Biochemist: The target is a DUF7683 domain-containing protein from Pseudomonas: MKYIIEAFDKKTEFLAFKVNLPDGYDSQLAQIMKWTLLPRGGEGYNMTMDQIAAIEVIAGRPFYDDAHIFQITSKA

The starting nanobody, numbered sequentially along its chain, is: QVQLVESGGGLVQAGGSLRLSCAASGSGFIIEFVGWYRQAPGKQRDFLAVILRGGSTVYADSVKGRFTISRDNAKNTAYLQMNSLKVEDTAVYYCAAIAIGLERKFYWGQGTQVTVSS

Folding the sequences together gives this model.
Amino acid sequence: MKYIIEAFDKKTEFLAFKVNLPDGYDSQLAQIMKWTLLPRGGEGYNMTMDQIAAIEVIAGRPFYDDAHIFQITSKA
Amino acid sequence: QVQLVESGGGLVQAGGSLRLSCAASGSGFIIEFVGWYRQAPGKQRDFLAVILRGGSTVYADSVKGRFTISRDNAKNTAYLQMNSLKVEDTAVYYCAAIAIGLERKFYWGQGTQVTVSS
């Protein structure tokens, strides 16, 4: 499963940018997001500030800013 | 300004243990999220572990059960206890942190070498 961070502009509500997450962290992402079932694809999930920070650490790169709303989604 | 300094690396025999430290220094900040990574020669930098604000931990599958991340907030320091070390654990180990103060920033340490001999 590929996981993608989608950033939506708070003012326009349009998708502004995406961040591809590294492969191989399905179980770690499920732990952070508290998913009891792995996503099947296409679902978007809102994230808390703590979840965003944990995912930035897993990815090894920052992406957060306060101008956007961030969701994690998946793609088969 | 935050500075992260790793220490505790070195040479160890397979089956041995090491404890790495990641000390944070600077004023006006709180370390909220600390992670550990490693990079072996010719490989990409790999995530190992992260400790969350509330103390929850997440581990990469390759180290789960052998490595333990912890933190001491009074010392602004995080630790990685590495047990049952294997030759394939040989790498440069890095810490990274998100510090929250006047602005939210992501910081990398300089790295510390761990070499596991057979």
């Amino acid at each position: 499963m590929k996981y993608i961070i989608e950033a939506f502009d708070k003012k326009t509500e349009f998708l502004a940018f995406k961040v591809n997450l590294p492969d191989g962290y399905d179980s770690q992402l499920a732990q952070i997001m508290k998913w009891t079932l792995l996503p099947r694809g296409g679902e978007g999930y809102n994230m808390t500030m703590d979840q965003i920070a944990a995912i930035e650490v897993i990815a090894g790169r920052p992406f957060y800013d306060d101008a956007h709303i961030f969701q994690i989604t998946s793609k088969a | 300004q935050v500075q992260l300094v790793e220490s505790g690396g070195g040479l160890v025999q397979a089956g041995g243990s090491l404890r790495l430290s990641c000390a944070a220094s600077g004023s006006g900040f709180i370390i909220e999220f600390v992670g550990w990574y490693r990079q072996a020669p010719g490989k990409q930098r790999d995530f190992l572990a992260v400790i969350l604000r509330g103390g929850s931990t997440v581990y990469a599958d390759s180290v789960k059960g052998r490595f333990t991340i912890s933190r001491d907030n009074a010392k602004n320091t995080a630790y990685l206890q590495m047990n049952s070390l294997k030759v394939e654990d040989t790498a440069v180990y890095y810490c990274a942190a998100i510090a929250i103060g006047l602005e939210r920033k992501f910081y990398w340490g300089q790295g510390t070498q761990v070499t596991v001999s057979s």

Structural biologist: All structures and binding effects here come from computational prediction, not laboratory measurement.

Biochemist: Does R53L loosen the binder's hold on the target?

Structural biologist: Yes, the predicted hold weakens. The binder's R53, in CDR2, forms a salt bridge with target D50. Leucine still rests against that aspartate, but a hydrocarbon is probably a poor partner for its charge. We keep the starting design.

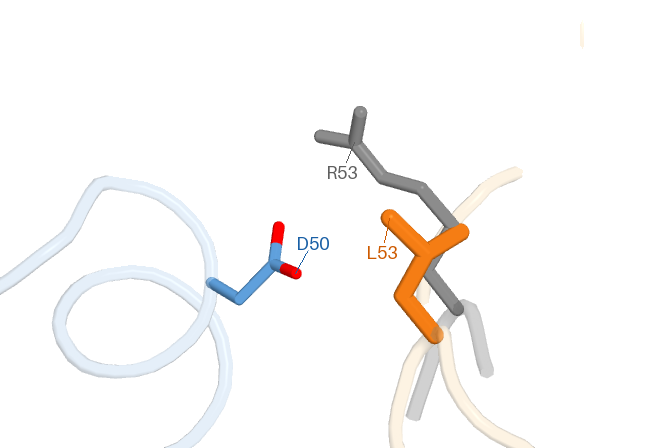
R53L beside target D50, with the old side chain gray, the new one orange and target residues blue. The close-ups each come from a single predicted structure, whose polar contacts are dashed; the text counts only contacts that most of the models share.

Biochemist: If the running best acquires F33L and G35E, which way does binding move?

Structural biologist: Sharply downward, the prediction says. In CDR1, F33 lies against target D50 and A53, while G35 grazes target V57. The variant has no reliable bound arrangement, so contacts cannot tell us which replacement is responsible.

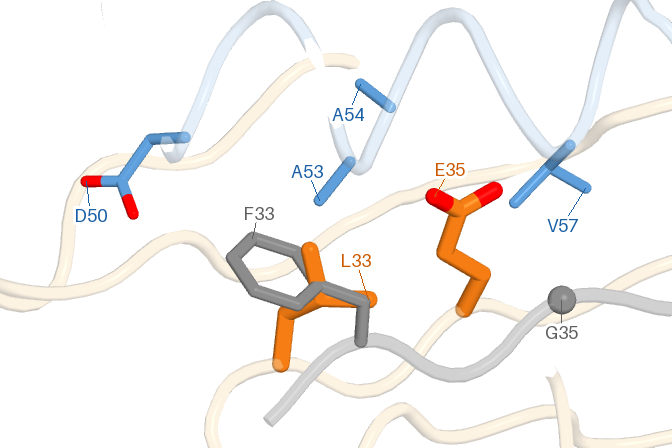
F33L and G35E with target D50, A53, A54 and V57.

Biochemist: Quick check on E32L with Y59S: gain, loss or wash?

Structural biologist: A predicted gain, and both enter the running best. In CDR1, E32 has no stable contact, and leucine only brushes target D50, though removing a negative charge near that aspartate may help. In CDR2, serine retains tyrosine's backbone hydrogen bond to target Q28. Binder L52 loses target A54. Neither replacement can take sole credit.

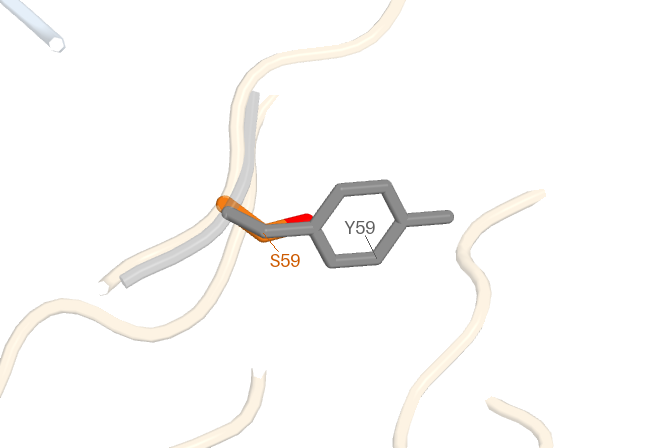
Close-up of Y59S, with no target residue near enough to draw.

Biochemist: Does F33V cost us any binding?

Structural biologist: No, it gains predicted binding and is carried forward. In the running best, F33 no longer has a steady contact. Valine settles against target A53 and A54, while binder L32 gains target A53 and L52 regains target A54. The smaller side chain seems to let its neighbors approach the helix.

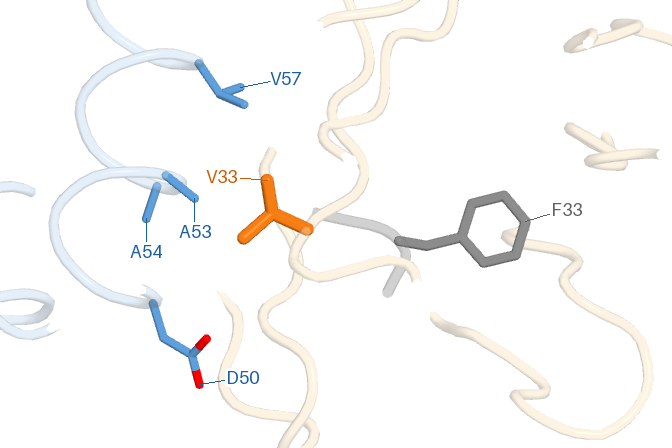
F33V with target D50, A53, A54 and V57.

Biochemist: Do L32N and R53S reduce the hold?

Structural biologist: Yes, the modelled hold drops. Leucine's packing against target M49 and A53 gives way to an asparagine that just grazes target D50. Serine trades arginine's salt bridge for hydrogen bonds to that aspartate. Lost hydrophobic contact is a plausible cause, but the two effects are entangled.

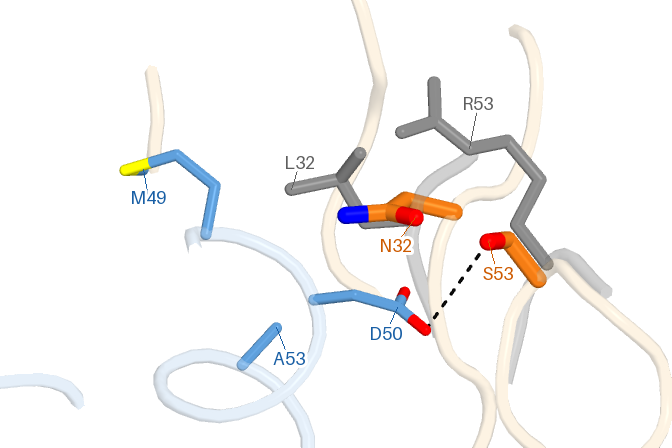
L32N and R53S with target M49, D50 and A53.

Biochemist: Suppose we add V50I. Where does binding go?

Structural biologist: Far downward, by prediction. The binder's V50, in CDR2, sits on target V57. Isoleucine also reaches target I32, A54 and I58, but binder F47 loses target V57 and binder V58 loses target I32. The extra carbon probably crowds a snug site, so touching more residues need not mean fitting better.

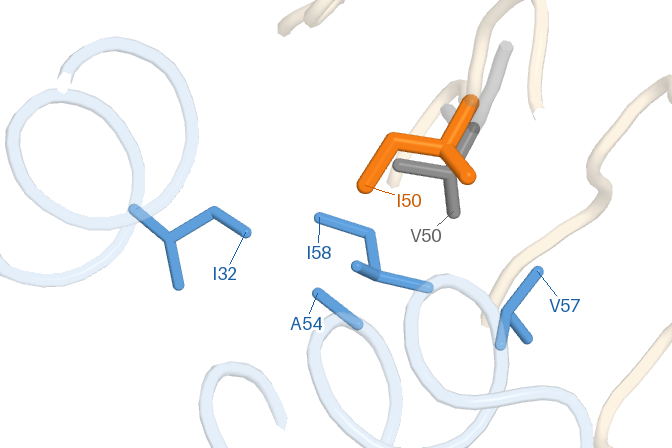
V50I with target I32, A54, V57 and I58.

Biochemist: R104K: gain, loss or wash?

Structural biologist: A computed loss. In CDR3, both arginine and lysine form a salt bridge with target E56 and lean on target Y64, so the contacts don't explain it. Arginine's broad, flat charged group may suit these partners better.

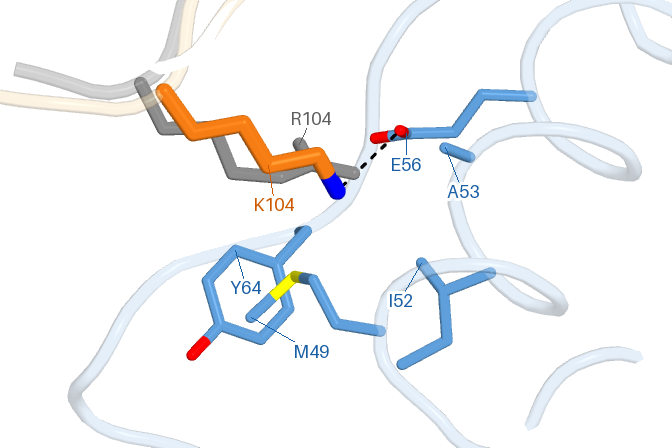
R104K with target M49, I52, A53, E56 and Y64.

Biochemist: Is there a cost to L32I with L52N?

Structural biologist: No, predicted binding holds about level, and the running best stays. Isoleucine keeps target A53 but loses M49, and asparagine in CDR2 gives up leucine's contact with target A54. Binder V33 also loses that alanine, and R53 its salt bridge. Why these losses matter so little is unclear.

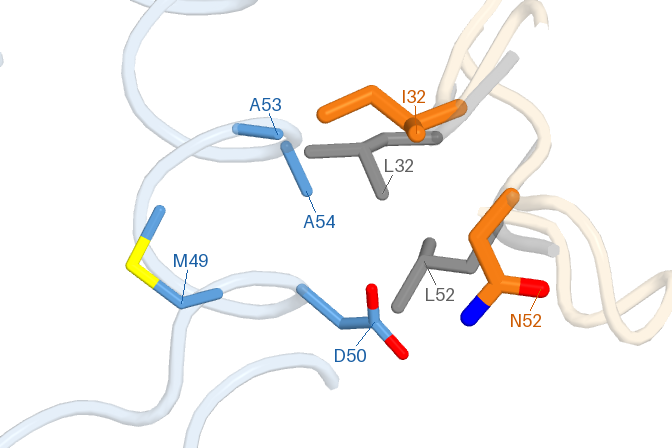
L32I and L52N with target M49, D50, A53 and A54.

Biochemist: Does G35N weaken the hold?

Structural biologist: Yes, greatly, in the model. Asparagine presses on target V57, which glycine only skims, and the binder's framework Y37 loses its packing there. I infer that the absence of a side chain leaves room for the target valine, which would also fit the earlier round containing G35E.

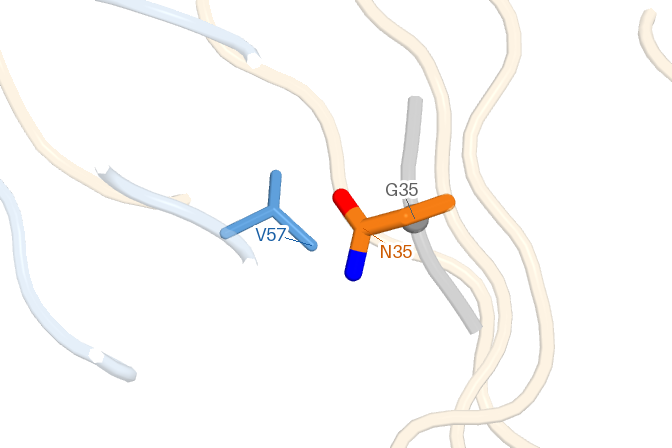
G35N beside target V57.

Biochemist: If the running best takes I98Q, which way does binding shift?

Structural biologist: Downward, the model suggests. I98, in CDR3, packs against target A53 and E56. Glutamine exchanges that for a hydrogen bond to the glutamate, which apparently does not repay the lost nonpolar contact.

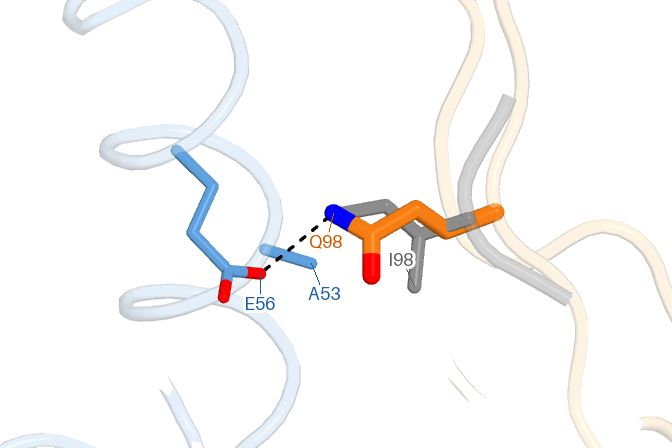
I98Q with target A53 and E56.

Biochemist: And R53T: gain, loss or wash?

Structural biologist: A predicted wash, so arginine stays. Threonine hardly reaches target D50, and binder V33 loses target A54. The salt bridge therefore looks dispensable here, and its loss alone may not explain the earlier leucine result.

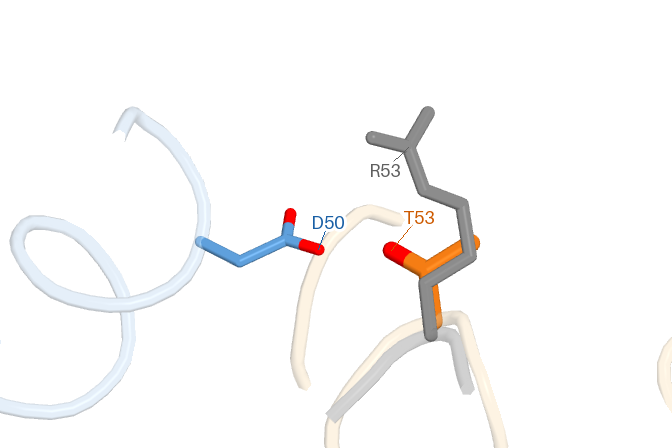
R53T beside target D50.

Biochemist: Do L32E, V33Y and L52Q cost us anything?

Structural biologist: Yes, a great deal of predicted binding. Glutamate abandons target M49 and A53 and puts negative charge near target D50. Tyrosine keeps valine's contacts and adds packing and a hydrogen bond to that aspartate's backbone. Glutamine loses target A54, and the binder's R53 salt bridge breaks. Repulsion and bulk are both plausible causes.

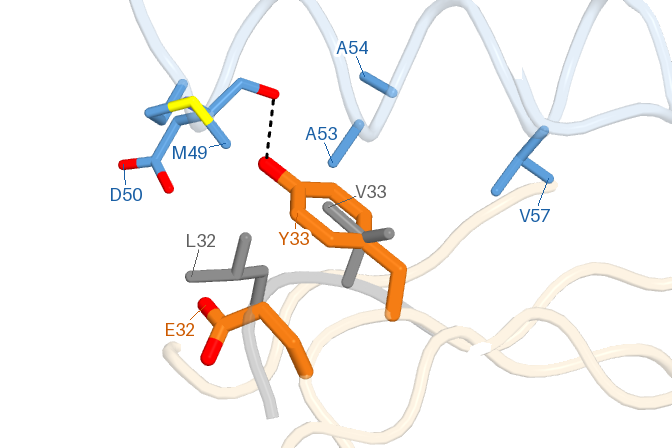
V33Y and L32E with target M49, D50, A53, A54 and V57.

Biochemist: Does V50A reduce the hold?

Structural biologist: Yes, the computed hold is weaker. Alanine scarcely meets target V57, and a new contact there from binder I98 does not compensate. With isoleucine apparently too large and alanine too small, valine looks well matched.

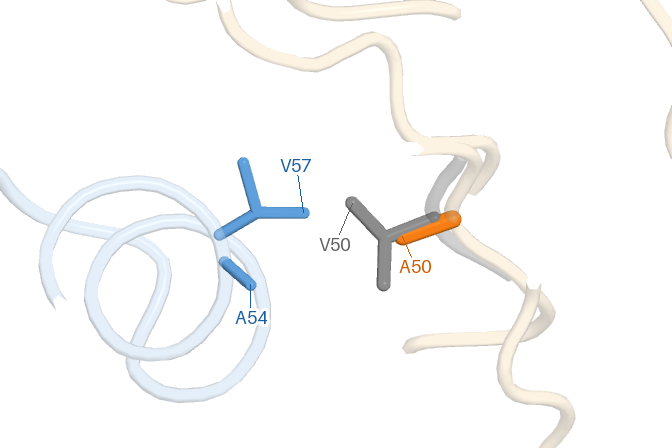
V50A with target A54 and V57.

Biochemist: Imagine adding G35W and S59L. Which way does binding go?

Structural biologist: Steeply downward, as modelled. Tryptophan occupies the space beside target V57, and binder Y37 loses both its packing and its hydrogen bond to that residue's backbone. Leucine preserves serine's backbone bond to target Q28. Given G35N, I suspect the tryptophan, though this round doesn't isolate it.

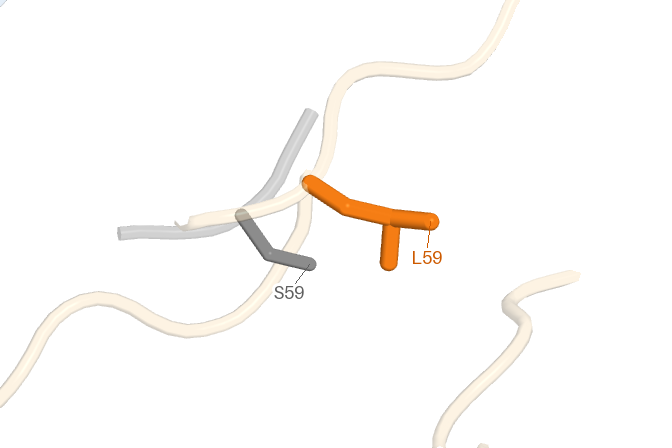
Close-up of S59L, with no target residue near enough to draw.

Biochemist: Quick check on S59N: gain, loss or wash?

Structural biologist: A wash by prediction, and it is not adopted. Both residues bond to target Q28 through their own backbone, which probably makes the side chain unimportant.

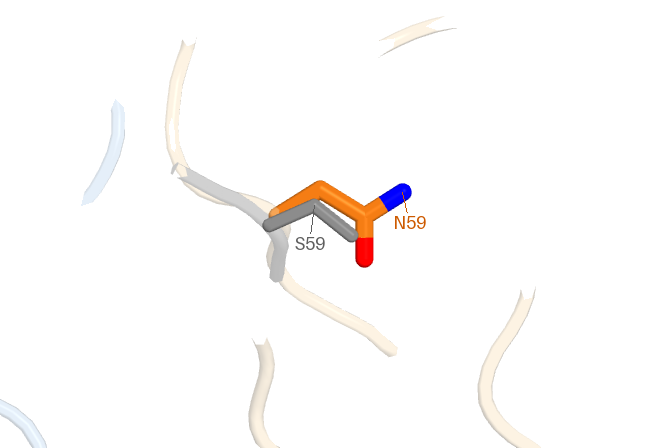
Close-up of S59N, with no target residue near enough to draw.

Biochemist: Do G54D, T57A and S59Y cost any binding?

Structural biologist: No, predicted binding improves, and all three CDR2 replacements join the running best. Aspartate just reaches target K34, where glycine has no steady contact, so charge attraction may contribute. Alanine grazes target Q31 as threonine does, tyrosine keeps the backbone bond to target Q28, and binder V58 loses target I32. These contacts don't clearly explain the gain.

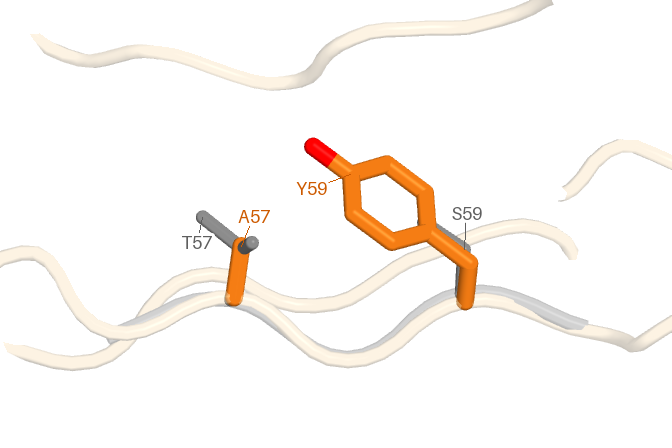
Close-up of S59Y and T57A, with no target residue near enough to draw.

Biochemist: Does Y59F loosen the hold?

Structural biologist: No, the predicted hold is about the same, so tyrosine stays. The backbone bond to target Q28 survives without the hydroxyl. Binder V58 regains target I32 and F106 picks up target V57, with no evident benefit.

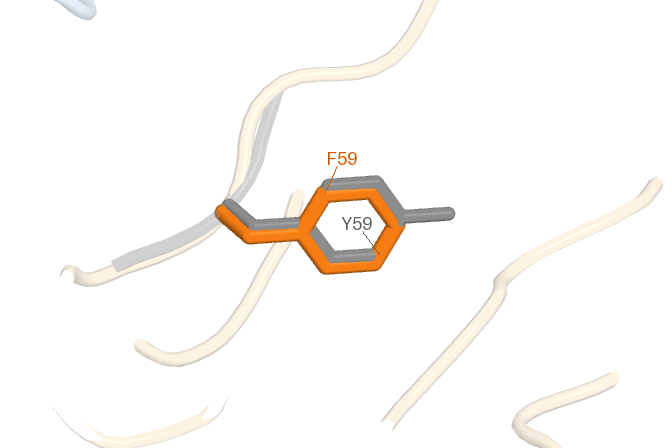
Close-up of Y59F, with no target residue near enough to draw.

Biochemist: Which design is best overall?

Structural biologist: The one carrying E32L, F33V, G54D and T57A, with Y59 restored. It is predicted to bind far better than the start, with a confidently modelled interface: QVQLVESGGGLVQAGGSLRLSCAASGSGFIILVVGWYRQAPGKQRDFLAVILRDGSAVYADSVKGRFTISRDNAKNTAYLQMNSLKVEDTAVYYCAAIAIGLERKFYWGQGTQVTVSS

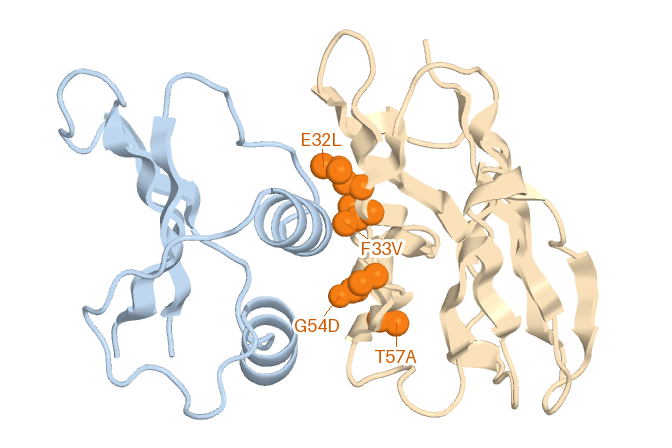
The final complex, with the target pale blue, the binder pale orange and side chains that differ from the start as orange spheres.

Biochemist: So what does this target want from a binder?

Structural biologist: The predictions favor closely fitted nonpolar side chains along the target helix running from M49 to I58. Binder L32 covers target M49 and A53, a compact V33 meets target A53 and A54, and I98 lies against target A53 and E56. Around target V57, they favor valine at binder position 50 and glycine at 35, leaving room for framework Y37 and F47. Those aromatics, like F106 against target E56 and G60 to P62, contribute contacts but are never varied.

Among polar contacts, the predictions prefer arginine to lysine at binder 104, facing target E56 and Y64. Binder 53 accepts arginine or threonine beside target D50. Target Q28 bonds to binder D61 and the backbone of binder 59, where several side chains serve.

They disfavor side chains at binder 35, resizing 50, leucine at 53 and glutamine at 98, and probably also bulk at 33 and negative charge near target D50.